The target is the restriction system protein Mrr-like N-terminal domain-containing protein, from bacteria.

Target sequence: MAVPNFQEFFWPLLELASDGQEHTLTEAAEVVARRFGLTEAERNEPLPSGKQTRFWNRLSWARTYLQKAQLLASAGRARFRITERGRKVLEEHPPALDVSYLLE

Starting antibody Fv, with heavy (HC) and light (LC) chains each numbered sequentially: VH: QVQLVQSGAEVKKPGASVKVSCKVSGYTIIDLAIHWVRQAPGKGLEWMGGFIPDINYRIYAQKFQGRVTMTEDTSTDTAYMELSSLRSEDTAVYYCATRVFGESFKLRLDPWGRGTLVTVSS VL: QSALTQPPSASGSPGQSVTISCTGTSSDVRGYDYVSWYQQHPGKAPKLMIYEDSKRPSGVPDRFSGSKSGNTASLTVSGLQAEDEADYYCSSSDYLGLRAVFGTGTKVTVL

Computed backbone of the complex, before any changes:
């Protein structure tokens, strides 16, 4: 099973943050990996550069996109928290939370 | 280190189509964003569009909507740009350029292909 | 139709400094994210000189510096050398880094 593309992580990250608490990406990685049933091999698959895993790279991009779209906010060093806008998106429950949705 | 090798120069007549290729080596195309930028003789750089293979997302500059198609072949790590209904003003050097996903939101197009000259003349 | 406006030309003598401005011209001008700068010699592909407003890729001399204030980014080339004679383009993107836009370009002449 291949690692999901990065926009598949948008909703899980937003849901994780729905408790209004601060979270780290390391904490999110455990939750998301379990949610998608990733094997250790899939989770640890390196990018061609060898500098980080494909999973971590895609998860990092997903968090960053949500921050840029103001659905998440930075809560200090390597932590993030849901915004009021992020909570409205959860309540709205769009058919798909993807890059096209975030651009609007 | 990522390298981009583009297809050779093309001469086309008005009304034809052209398909330029951009082969990626040193990285997998699924982990990149691919942008296409053209430059008419003596003119500046003009962004045409881009796509993100991982999420099958394509976005085109409004000027080229309806005439441009950007595709990829992940098995050969090759990106393609096809421009249809060519006119003389489409004469330009067409560049592919990449953005590596692996750091937070950097619009940094590096590397670039060497360019493909497309000449449209009757 | 968003564009980044640059002066069409700039010049300096060897050893001097040249500064090129890059200013947004759309209703979204203040919303452009990071700015990057590209150098292009005749017949060559553009080369990335500055990214994230002020960072230099490996191999770019520190006499190239970038800054951004408000809706205006600047590239400064200090200690001007003959090989710096080229066209320079700024570029930026929408807030998600998906759409890109290039400046109108500046030809730098070394006198």
């Amino acid at each position: 099973m291949a690692v999901p593309n990065f926009q598949e992580f948008f909703w899980p990250l937003l849901e994780l943050a729905s408790d209004g608490q601060e979270h780290t990406l390391t904490e999110a990685a455990e939750v998301v990996a379990r949610r998608f049933g990733l094997t250790e091999a899939e989770r640890n698959e390196p990018l061609p550069s060898g500098k980080q895993t494909r999973f971590w790279n895609r998860l990092s991009w997903a968090r960053t996109y949500l921050q840029k779209a103001q659905l998440l906010a930075s809560a200090g060093r390597a932590r993030f928290r849901i915004t009021e806008r992020g909570r409205k998106v959860l309540e709205e429950h769009p058919p798909a939370l993807d890059v096209s949705y975030l651009l609007e | 280190q990522v390298q981009l090798v583009q297809s050779g120069a093309e001469v086309k007549k008005p009304g034809a189509s052209v398909k330029v290729s951009c082969k990626v080596s040193g990285y997998t195309i699924i982990d990149l964003a691919i942008h296409w930028v053209r430059q008419a003789p003596g003119k500046g750089l003009e962004w045409m569009g881009g796509f993100i293979p991982d999420i099958n997302y394509r976005i085109y500059a409004q000027k080229f909507q309806g005439r441009v198609t950007m595709t990829e072949d992940t098995s050969t790590d090759t990106a393609y740009m096809e421009l249809s209904s060519l006119r003389s003003e489409d004469t330009a050097v067409y560049y592919c350029a990449t953005r590596v996903f692996g750091e937070s939101f950097k619009l940094r197009l590096d590397p670039w292909g060497r360019g493909t000259l497309v000449t449209v003349s009757s | 139709q968003s564009a980044l406006t640059q002066p069409p030309s700039a010049s300096g003598s060897p050893g001097q400094s040249v500064t090129i401005s890059c200013t947004g011209t759309s209703s979204d001008v203040r919303g452009y994210d990071y700015v990057s700068w590209y150098q292009q010699h005749p017949g060559k592909a553009p080369k990335l000189m500055i990214y994230e407003d002020s960072k230099r890729p490996s191999g770019v001399p520190d006499r190239f510096s970038g800054s951004k204030s408000g809706n205006t980014a600047s590239l400064t080339v200090s200690g001007l050398q003959a090989e710096d004679e080229a066209d320079y383009y700024c570029s930026s993107s929408d807030y998600l880094g998906l759409r890109a836009v290039f400046g109108t370009g500046t030809k730098v002449t070394v006198l």

All structures and binding outcomes here are computed predictions, with no experiments behind them.

## Round 1: LC L96I

LC L96 packs against the target's Y65, L102 and L103, and its backbone hydrogen-bonds to Y65. Would LC L96I be preferred over the starting baseline?

No, the baseline is predicted to bind better and stays. Isoleucine loses target L102, while LC Y95 trades A69 for L103 and LC L98 loses L103. Branching nearer the backbone probably fits this hydrophobic patch less well.

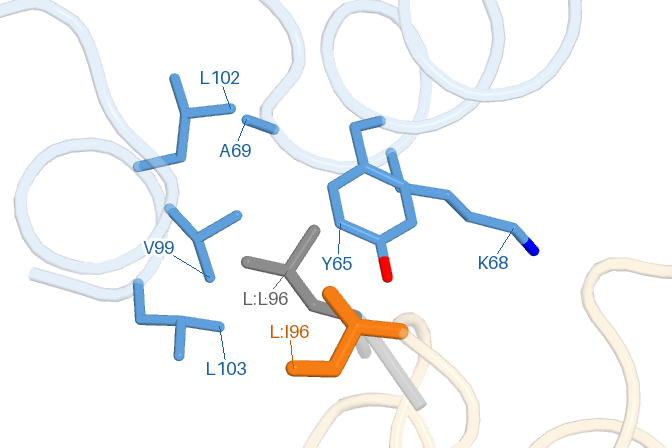
LC L96I beside Y65, L102 and L103, with the old side chain gray, the new one orange and target residues blue. Dashes in these pictures mark polar contacts in a single prediction; a bond that most other predictions lack is treated as absent in the text.

## Round 2: HC D54Q and Y57F

HC D54 touches target N5 and forms a salt bridge with R58, while HC Y57 rests on V99 and S100. Would HC D54Q with Y57F compromise the antibody's hold?

Unlikely; the predicted hold tightens, and both enter the baseline. Glutamine packs against N5, F6 and R58, hydrogen-bonding to R58 and the F6 backbone. Phenylalanine keeps tyrosine's contacts, and LC L96 loses its bond to Y65. Glutamine's longer reach may help, but this round cannot separate the two mutations.

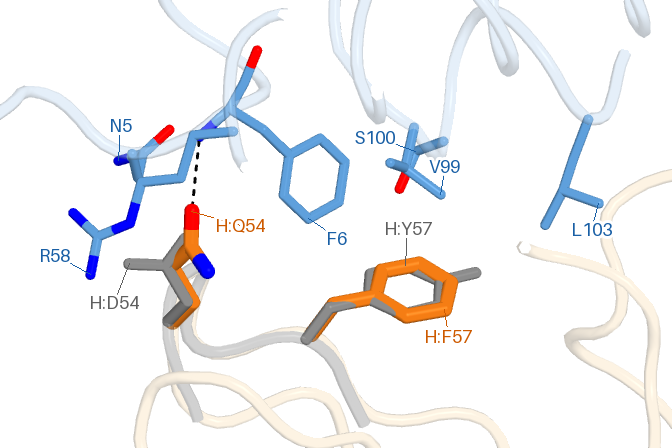
HC D54Q and Y57F near target N5, F6, R58, V99 and S100.

## Round 3: HC G102L

HC G102 only grazes target Q52 and N57. Is it true that HC G102L would impair recognition?

Not true; predicted recognition stays about steady, and glycine remains. The leucine's backbone hydrogen-bonds to W61, but its side chain finds no steady packing, so the bulk seems to add little.

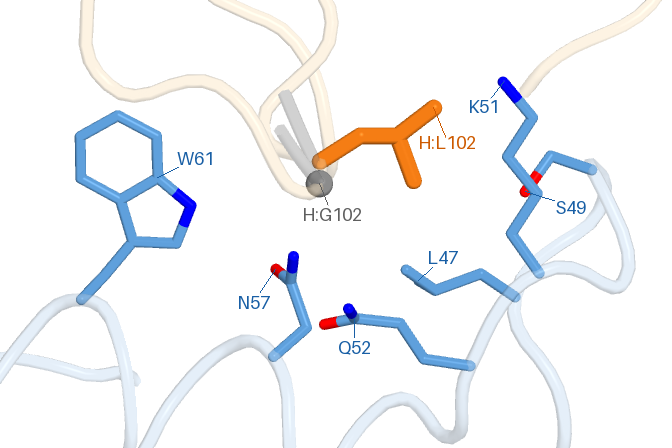
HC G102L near target Q52, N57 and W61.

## Round 4: HC F57G and LC Y95D

HC F57 lies against target V99 and S100. LC Y95 packs against K68 and A69 and hydrogen-bonds to the L102 backbone. Is binding lower or higher after HC F57G with LC Y95D?

Much lower, by prediction, so neither is kept. Glycine makes no lasting contact, and aspartate only brushes K68 despite their opposite charges. Removing two aromatic rings probably strips away too much packing, though each one's share is unknown.

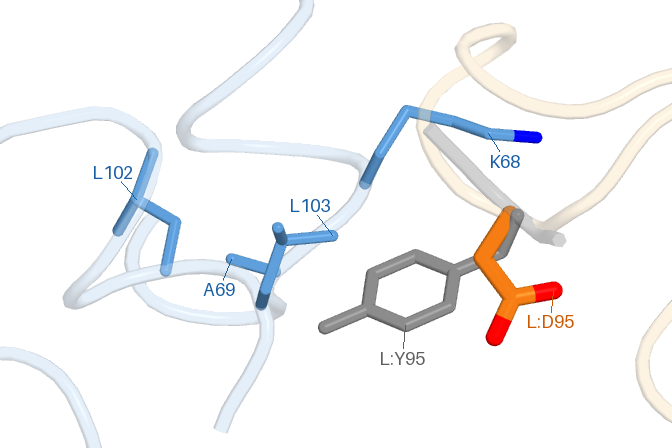
LC Y95D near target K68, A69, L102 and L103.

## Round 5: HC R99K

HC R99 sits lightly against target W61 and Y65. Does HC R99K retain less affinity than the baseline?

No, its predicted affinity is about the same, and arginine stays. Lysine keeps the charge but has no steady target contact, suggesting that arginine's light touch contributes little.

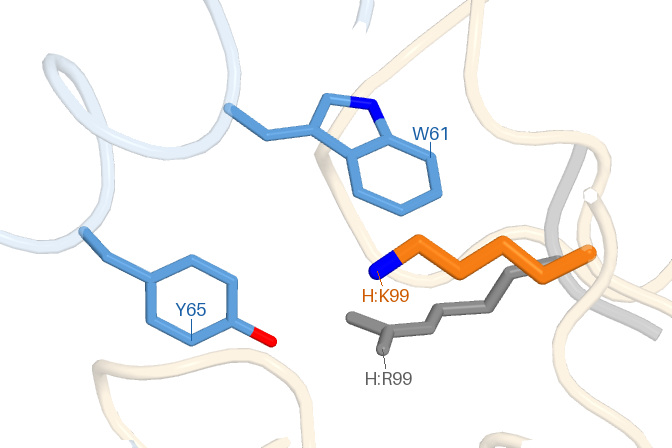
HC R99K near target W61 and Y65.

## Round 6: HC Q54D

HC Q54 packs against target N5, F6 and R58 and hydrogen-bonds to the latter two. Would the reversal HC Q54D be expected to raise or lower binding?

Lower it, most likely, so glutamine stays. Aspartate restores the R58 salt bridge but loses F6. LC L96 regains its bond to Y65, while HC F105 loses that residue. With HC F57 unchanged, this isolates glutamine's benefit: bridging F6 and R58 appears to outweigh pairing charges.

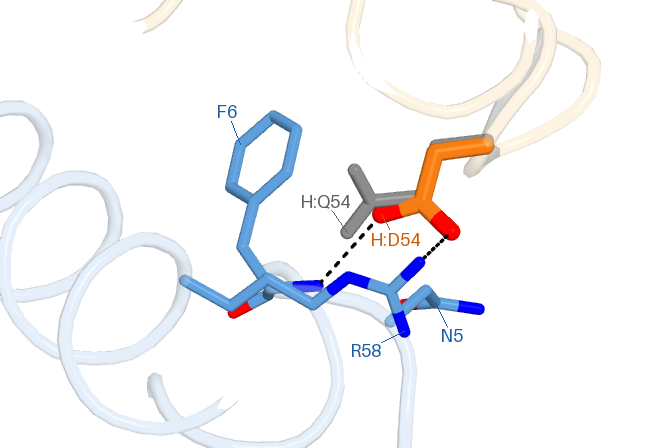
HC Q54D near target N5, F6 and R58.

## Round 7: LC Y95I and L96I

LC Y95 engages target K68, A69 and the L102 backbone, while LC L96 packs against Y65, K68, L102 and L103. Would LC Y95I with L96I be preferred over the baseline?

No, the baseline binds better in the prediction and is retained. LC I95 scarcely reaches K68, and LC I96 keeps only L103. Hydrophobicity without the matching shape seems insufficient here.

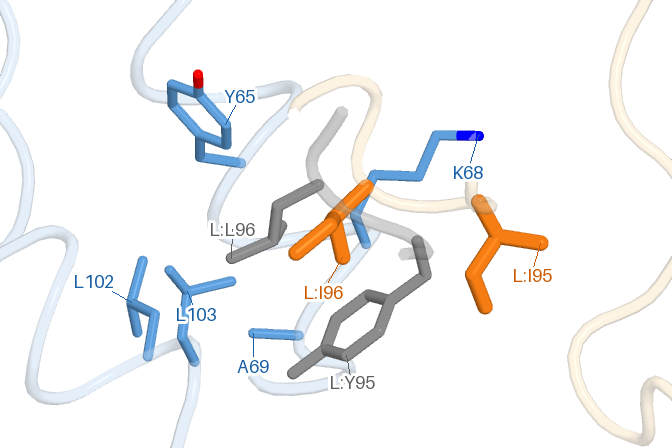
LC Y95I and L96I near target Y65, K68, A69, L102 and L103.

## Round 8: HC I55L

HC I55 nestles against target N5, F6, Q7 and V99. Would HC I55L compromise the hold?

Unlikely; the modelled hold tightens, and leucine joins the baseline. The pose shifts, placing it against F6, R58 and W61. HC I30 gains P48, HC Q54 hydrogen-bonds to N57 and the HC N56 backbone bonds to N5, while HC D31 loses L47 and its salt bridges to R54 and R58. The gain may reflect the whole rearrangement more than any single contact.

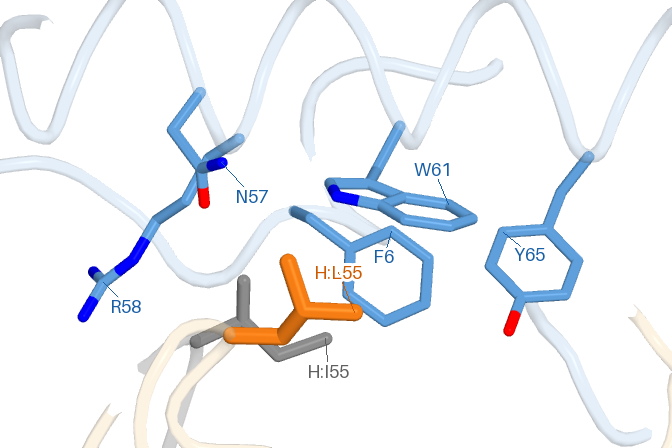
HC I55L near target F6, R58 and W61, with the old binder laid onto the new pose.

## Round 9: HC K106D

HC K106 has no steady contact with the target. Is it true that HC K106D would impair recognition?

Not true; predicted recognition improves, and aspartate is carried forward. It only grazes W61, but the pose shifts again. HC D31 recovers both salt bridges and HC Q54 regains N5, while the HC I30–P48, HC Q54–N57 and HC L55–R58 contacts disappear. Direct contacts hardly explain the gain; a negative charge may better suit a surface bearing R54, R58 and K68.

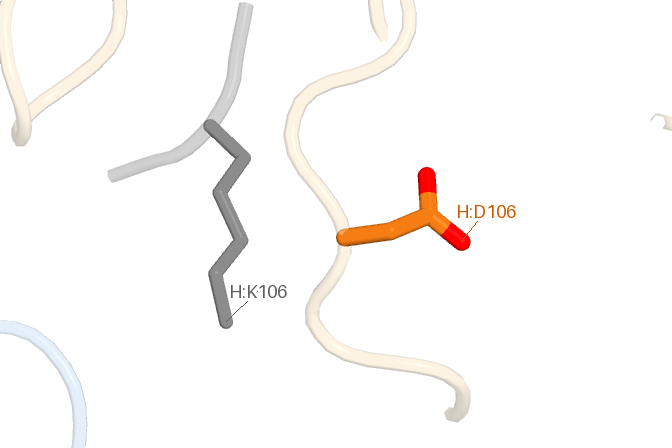
HC K106D, with the old binder laid onto the new pose and no target residue close enough to draw.

## Round 10: LC R99I

LC R99 just reaches target L103. Is binding lower or higher after LC R99I?

Predicted binding is lower, so arginine remains. Isoleucine packs against L103, but LC Y34 loses its hydrogen bond to K68. That indirect loss may outweigh the added hydrophobic contact.

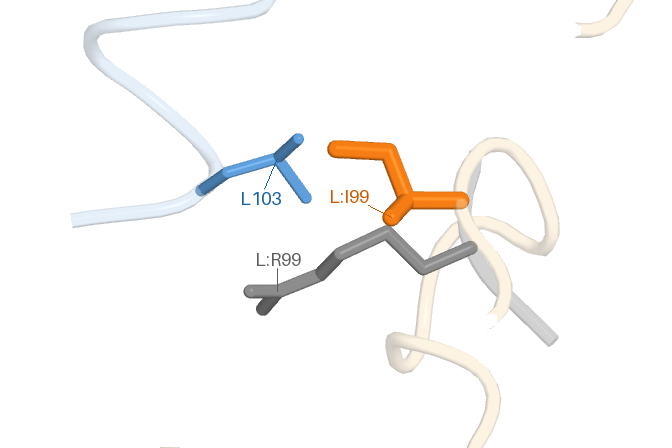
LC R99I beside target L103.

## Round 11: HC L55T

In the current pose, HC L55 contacts target N5, F6, Q7 and V99. Does HC L55T retain less affinity than the baseline?

No, the computed affinity is about the same, and leucine stays. Threonine keeps only F6 and Q7, but HC I52 picks up F6 and HC F57 gains S100 and L103. These neighbors seem to compensate for the smaller side chain.

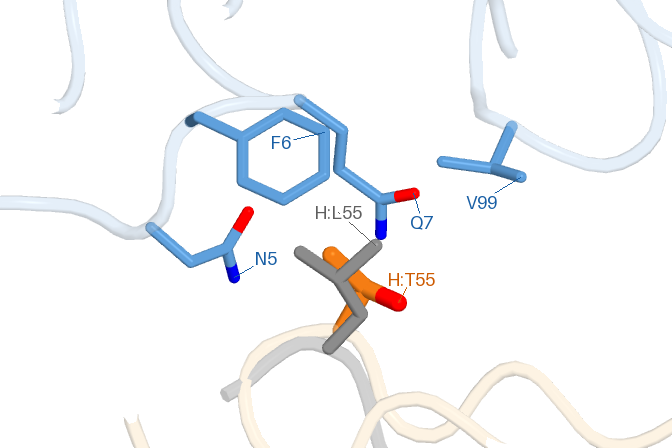
HC L55T near target N5, F6, Q7 and V99.

## Round 12: LC L98P

LC L98 packs against target V99 and L103. Would LC L98P be expected to raise or lower binding?

Lower it sharply, most likely, so it is dropped. The variant yields no reliable pose from which to read contacts. Proline removes leucine's reach and constrains the backbone, which may distort the loop carrying LC Y95 and LC L96.

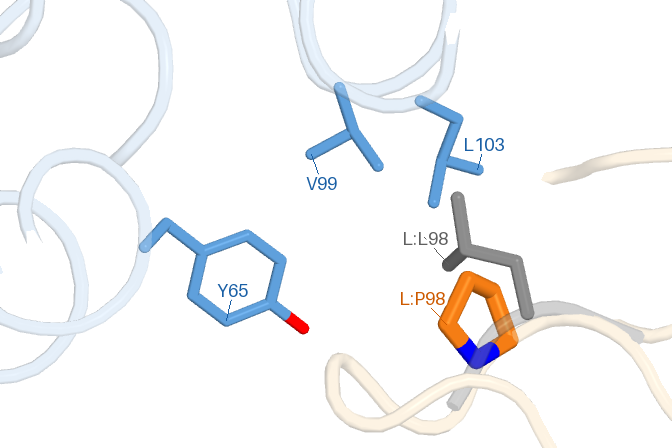
LC L98P near target Y65, V99 and L103.

## Round 13: HC F105Y

HC F105 now rests on target S60 and W61. Would HC F105Y be preferred over the baseline?

No; neither is predicted to bind clearly better, and phenylalanine stays. Tyrosine packs against W61, T64 and K68, while HC T28 gains P48 and HC D31 gains L47. However, HC L107 and LC Y34 both lose K68, so the changes appear to cancel.

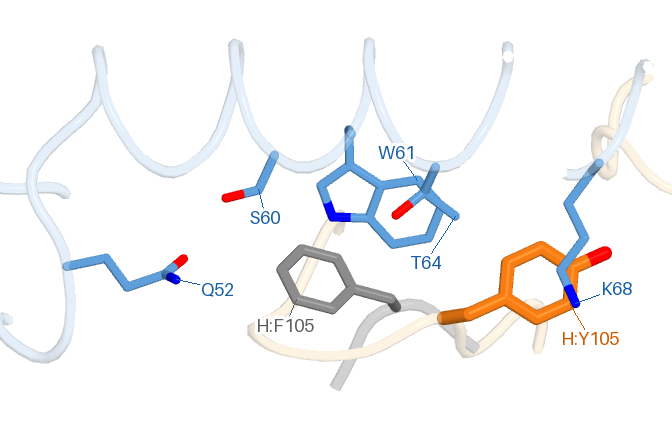
HC F105Y near target S60, W61, T64 and K68.

## Round 14: LC Y95N

LC Y95 still packs against target K68 and A69 and bonds to the L102 backbone. Would LC Y95N compromise the hold?

Yes, the predicted hold is far weaker, so tyrosine is kept. Asparagine makes only a hydrogen bond to the K68 backbone. HC F105 trades S60 for T64, Y65 and K68, and HC L107 loses W61 and K68. A short polar side chain apparently cannot replace the ring's packing and reach.

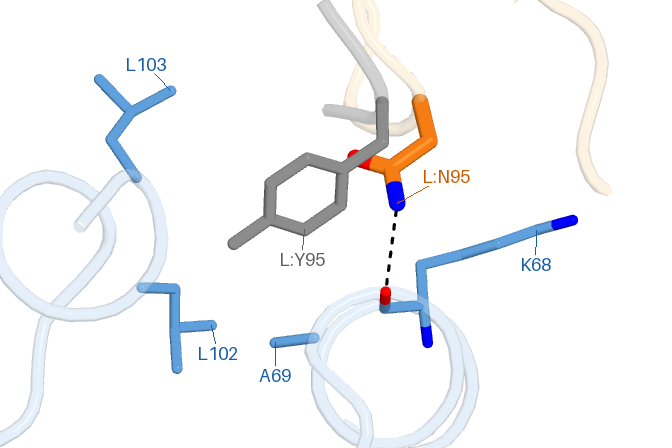
LC Y95N near target K68, A69 and L102.

## Round 15: HC Y27F

HC Y27 makes only glancing contact with target L47. Is it true that HC Y27F would impair recognition?

Not true; modelled recognition is about unchanged, and the baseline stands. Phenylalanine has no steady target contact, so the hydroxyl seems dispensable at this edge of the interface.

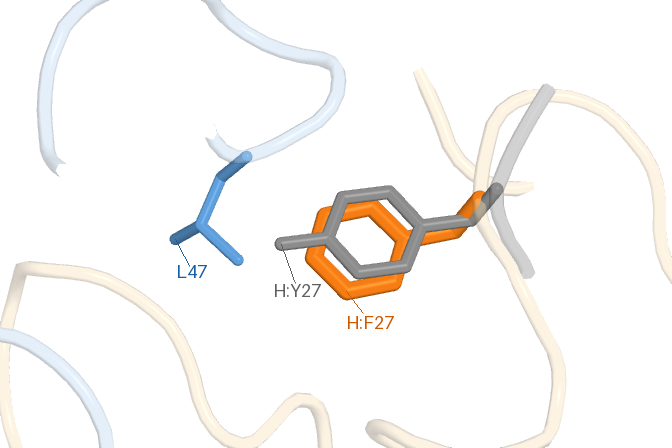
HC Y27F near target L47.

## Round 16: LC Y95F

LC Y95 combines packing against target K68 and A69 with a hydrogen bond to the L102 backbone. Is binding lower or higher after LC Y95F?

Lower, by prediction, so tyrosine stays. Phenylalanine packs against K68, A69, L102 and L103, and LC L96 gains K68, but the bond to L102 is gone. The extra packing apparently cannot make up for the missing hydroxyl.

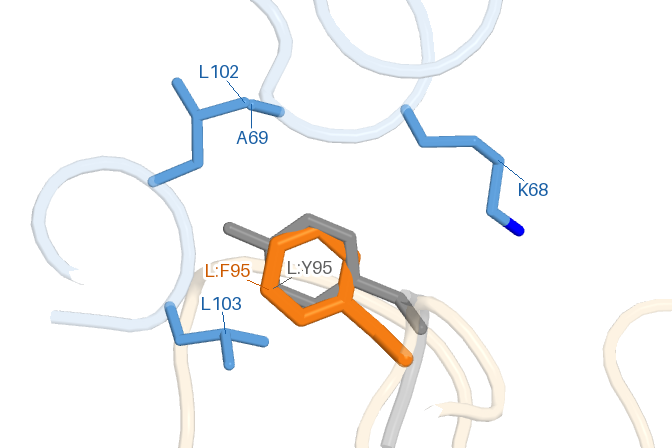
LC Y95F near target K68, A69, L102 and L103.

## What does this target want from a binder?

The best design comes from round 9 and carries HC D54Q, I55L, Y57F and K106D. It has a confidently modelled interface and is predicted to bind far better than the start.

Its sequence: VH: QVQLVQSGAEVKKPGASVKVSCKVSGYTIIDLAIHWVRQAPGKGLEWMGGFIPQLNFRIYAQKFQGRVTMTEDTSTDTAYMELSSLRSEDTAVYYCATRVFGESFDLRLDPWGRGTLVTVSS VL: QSALTQPPSASGSPGQSVTISCTGTSSDVRGYDYVSWYQQHPGKAPKLMIYEDSKRPSGVPDRFSGSKSGNTASLTVSGLQAEDEADYYCSSSDYLGLRAVFGTGTKVTVL

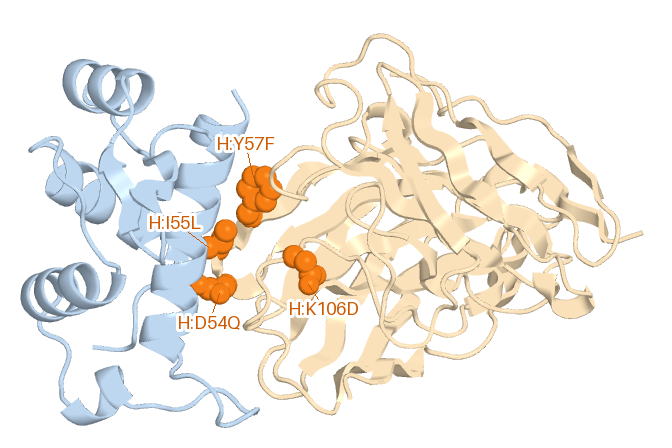
The final complex, with the target pale blue, the binder pale orange and side chains that differ from the start as orange spheres.

On the light chain, the predictions favor tyrosine at LC 95, offering a ring for target K68 and A69 and a hydrogen bond for the L102 backbone. They favor leucines at LC 96 and LC 98 against the patch formed by Y65, V99, L102 and L103.

On the heavy chain, they favor glutamine at HC 54 to bridge F6 and R58, leucine or threonine beside it at HC 55, and aspartate over lysine at HC 106. Either phenylalanine or tyrosine serves at HC 105 against W61. The final model also has HC D31 pairing with R54 and R58, and HC F101 packing against F6, W61 and Y65, though neither is varied.

The predictions argue against shrinking LC Y95 or removing its hydroxyl, against isoleucine at LC 96 or LC 99, and against proline at LC 98. The substitutions tried at HC 27, HC 99 and HC 102 make little difference.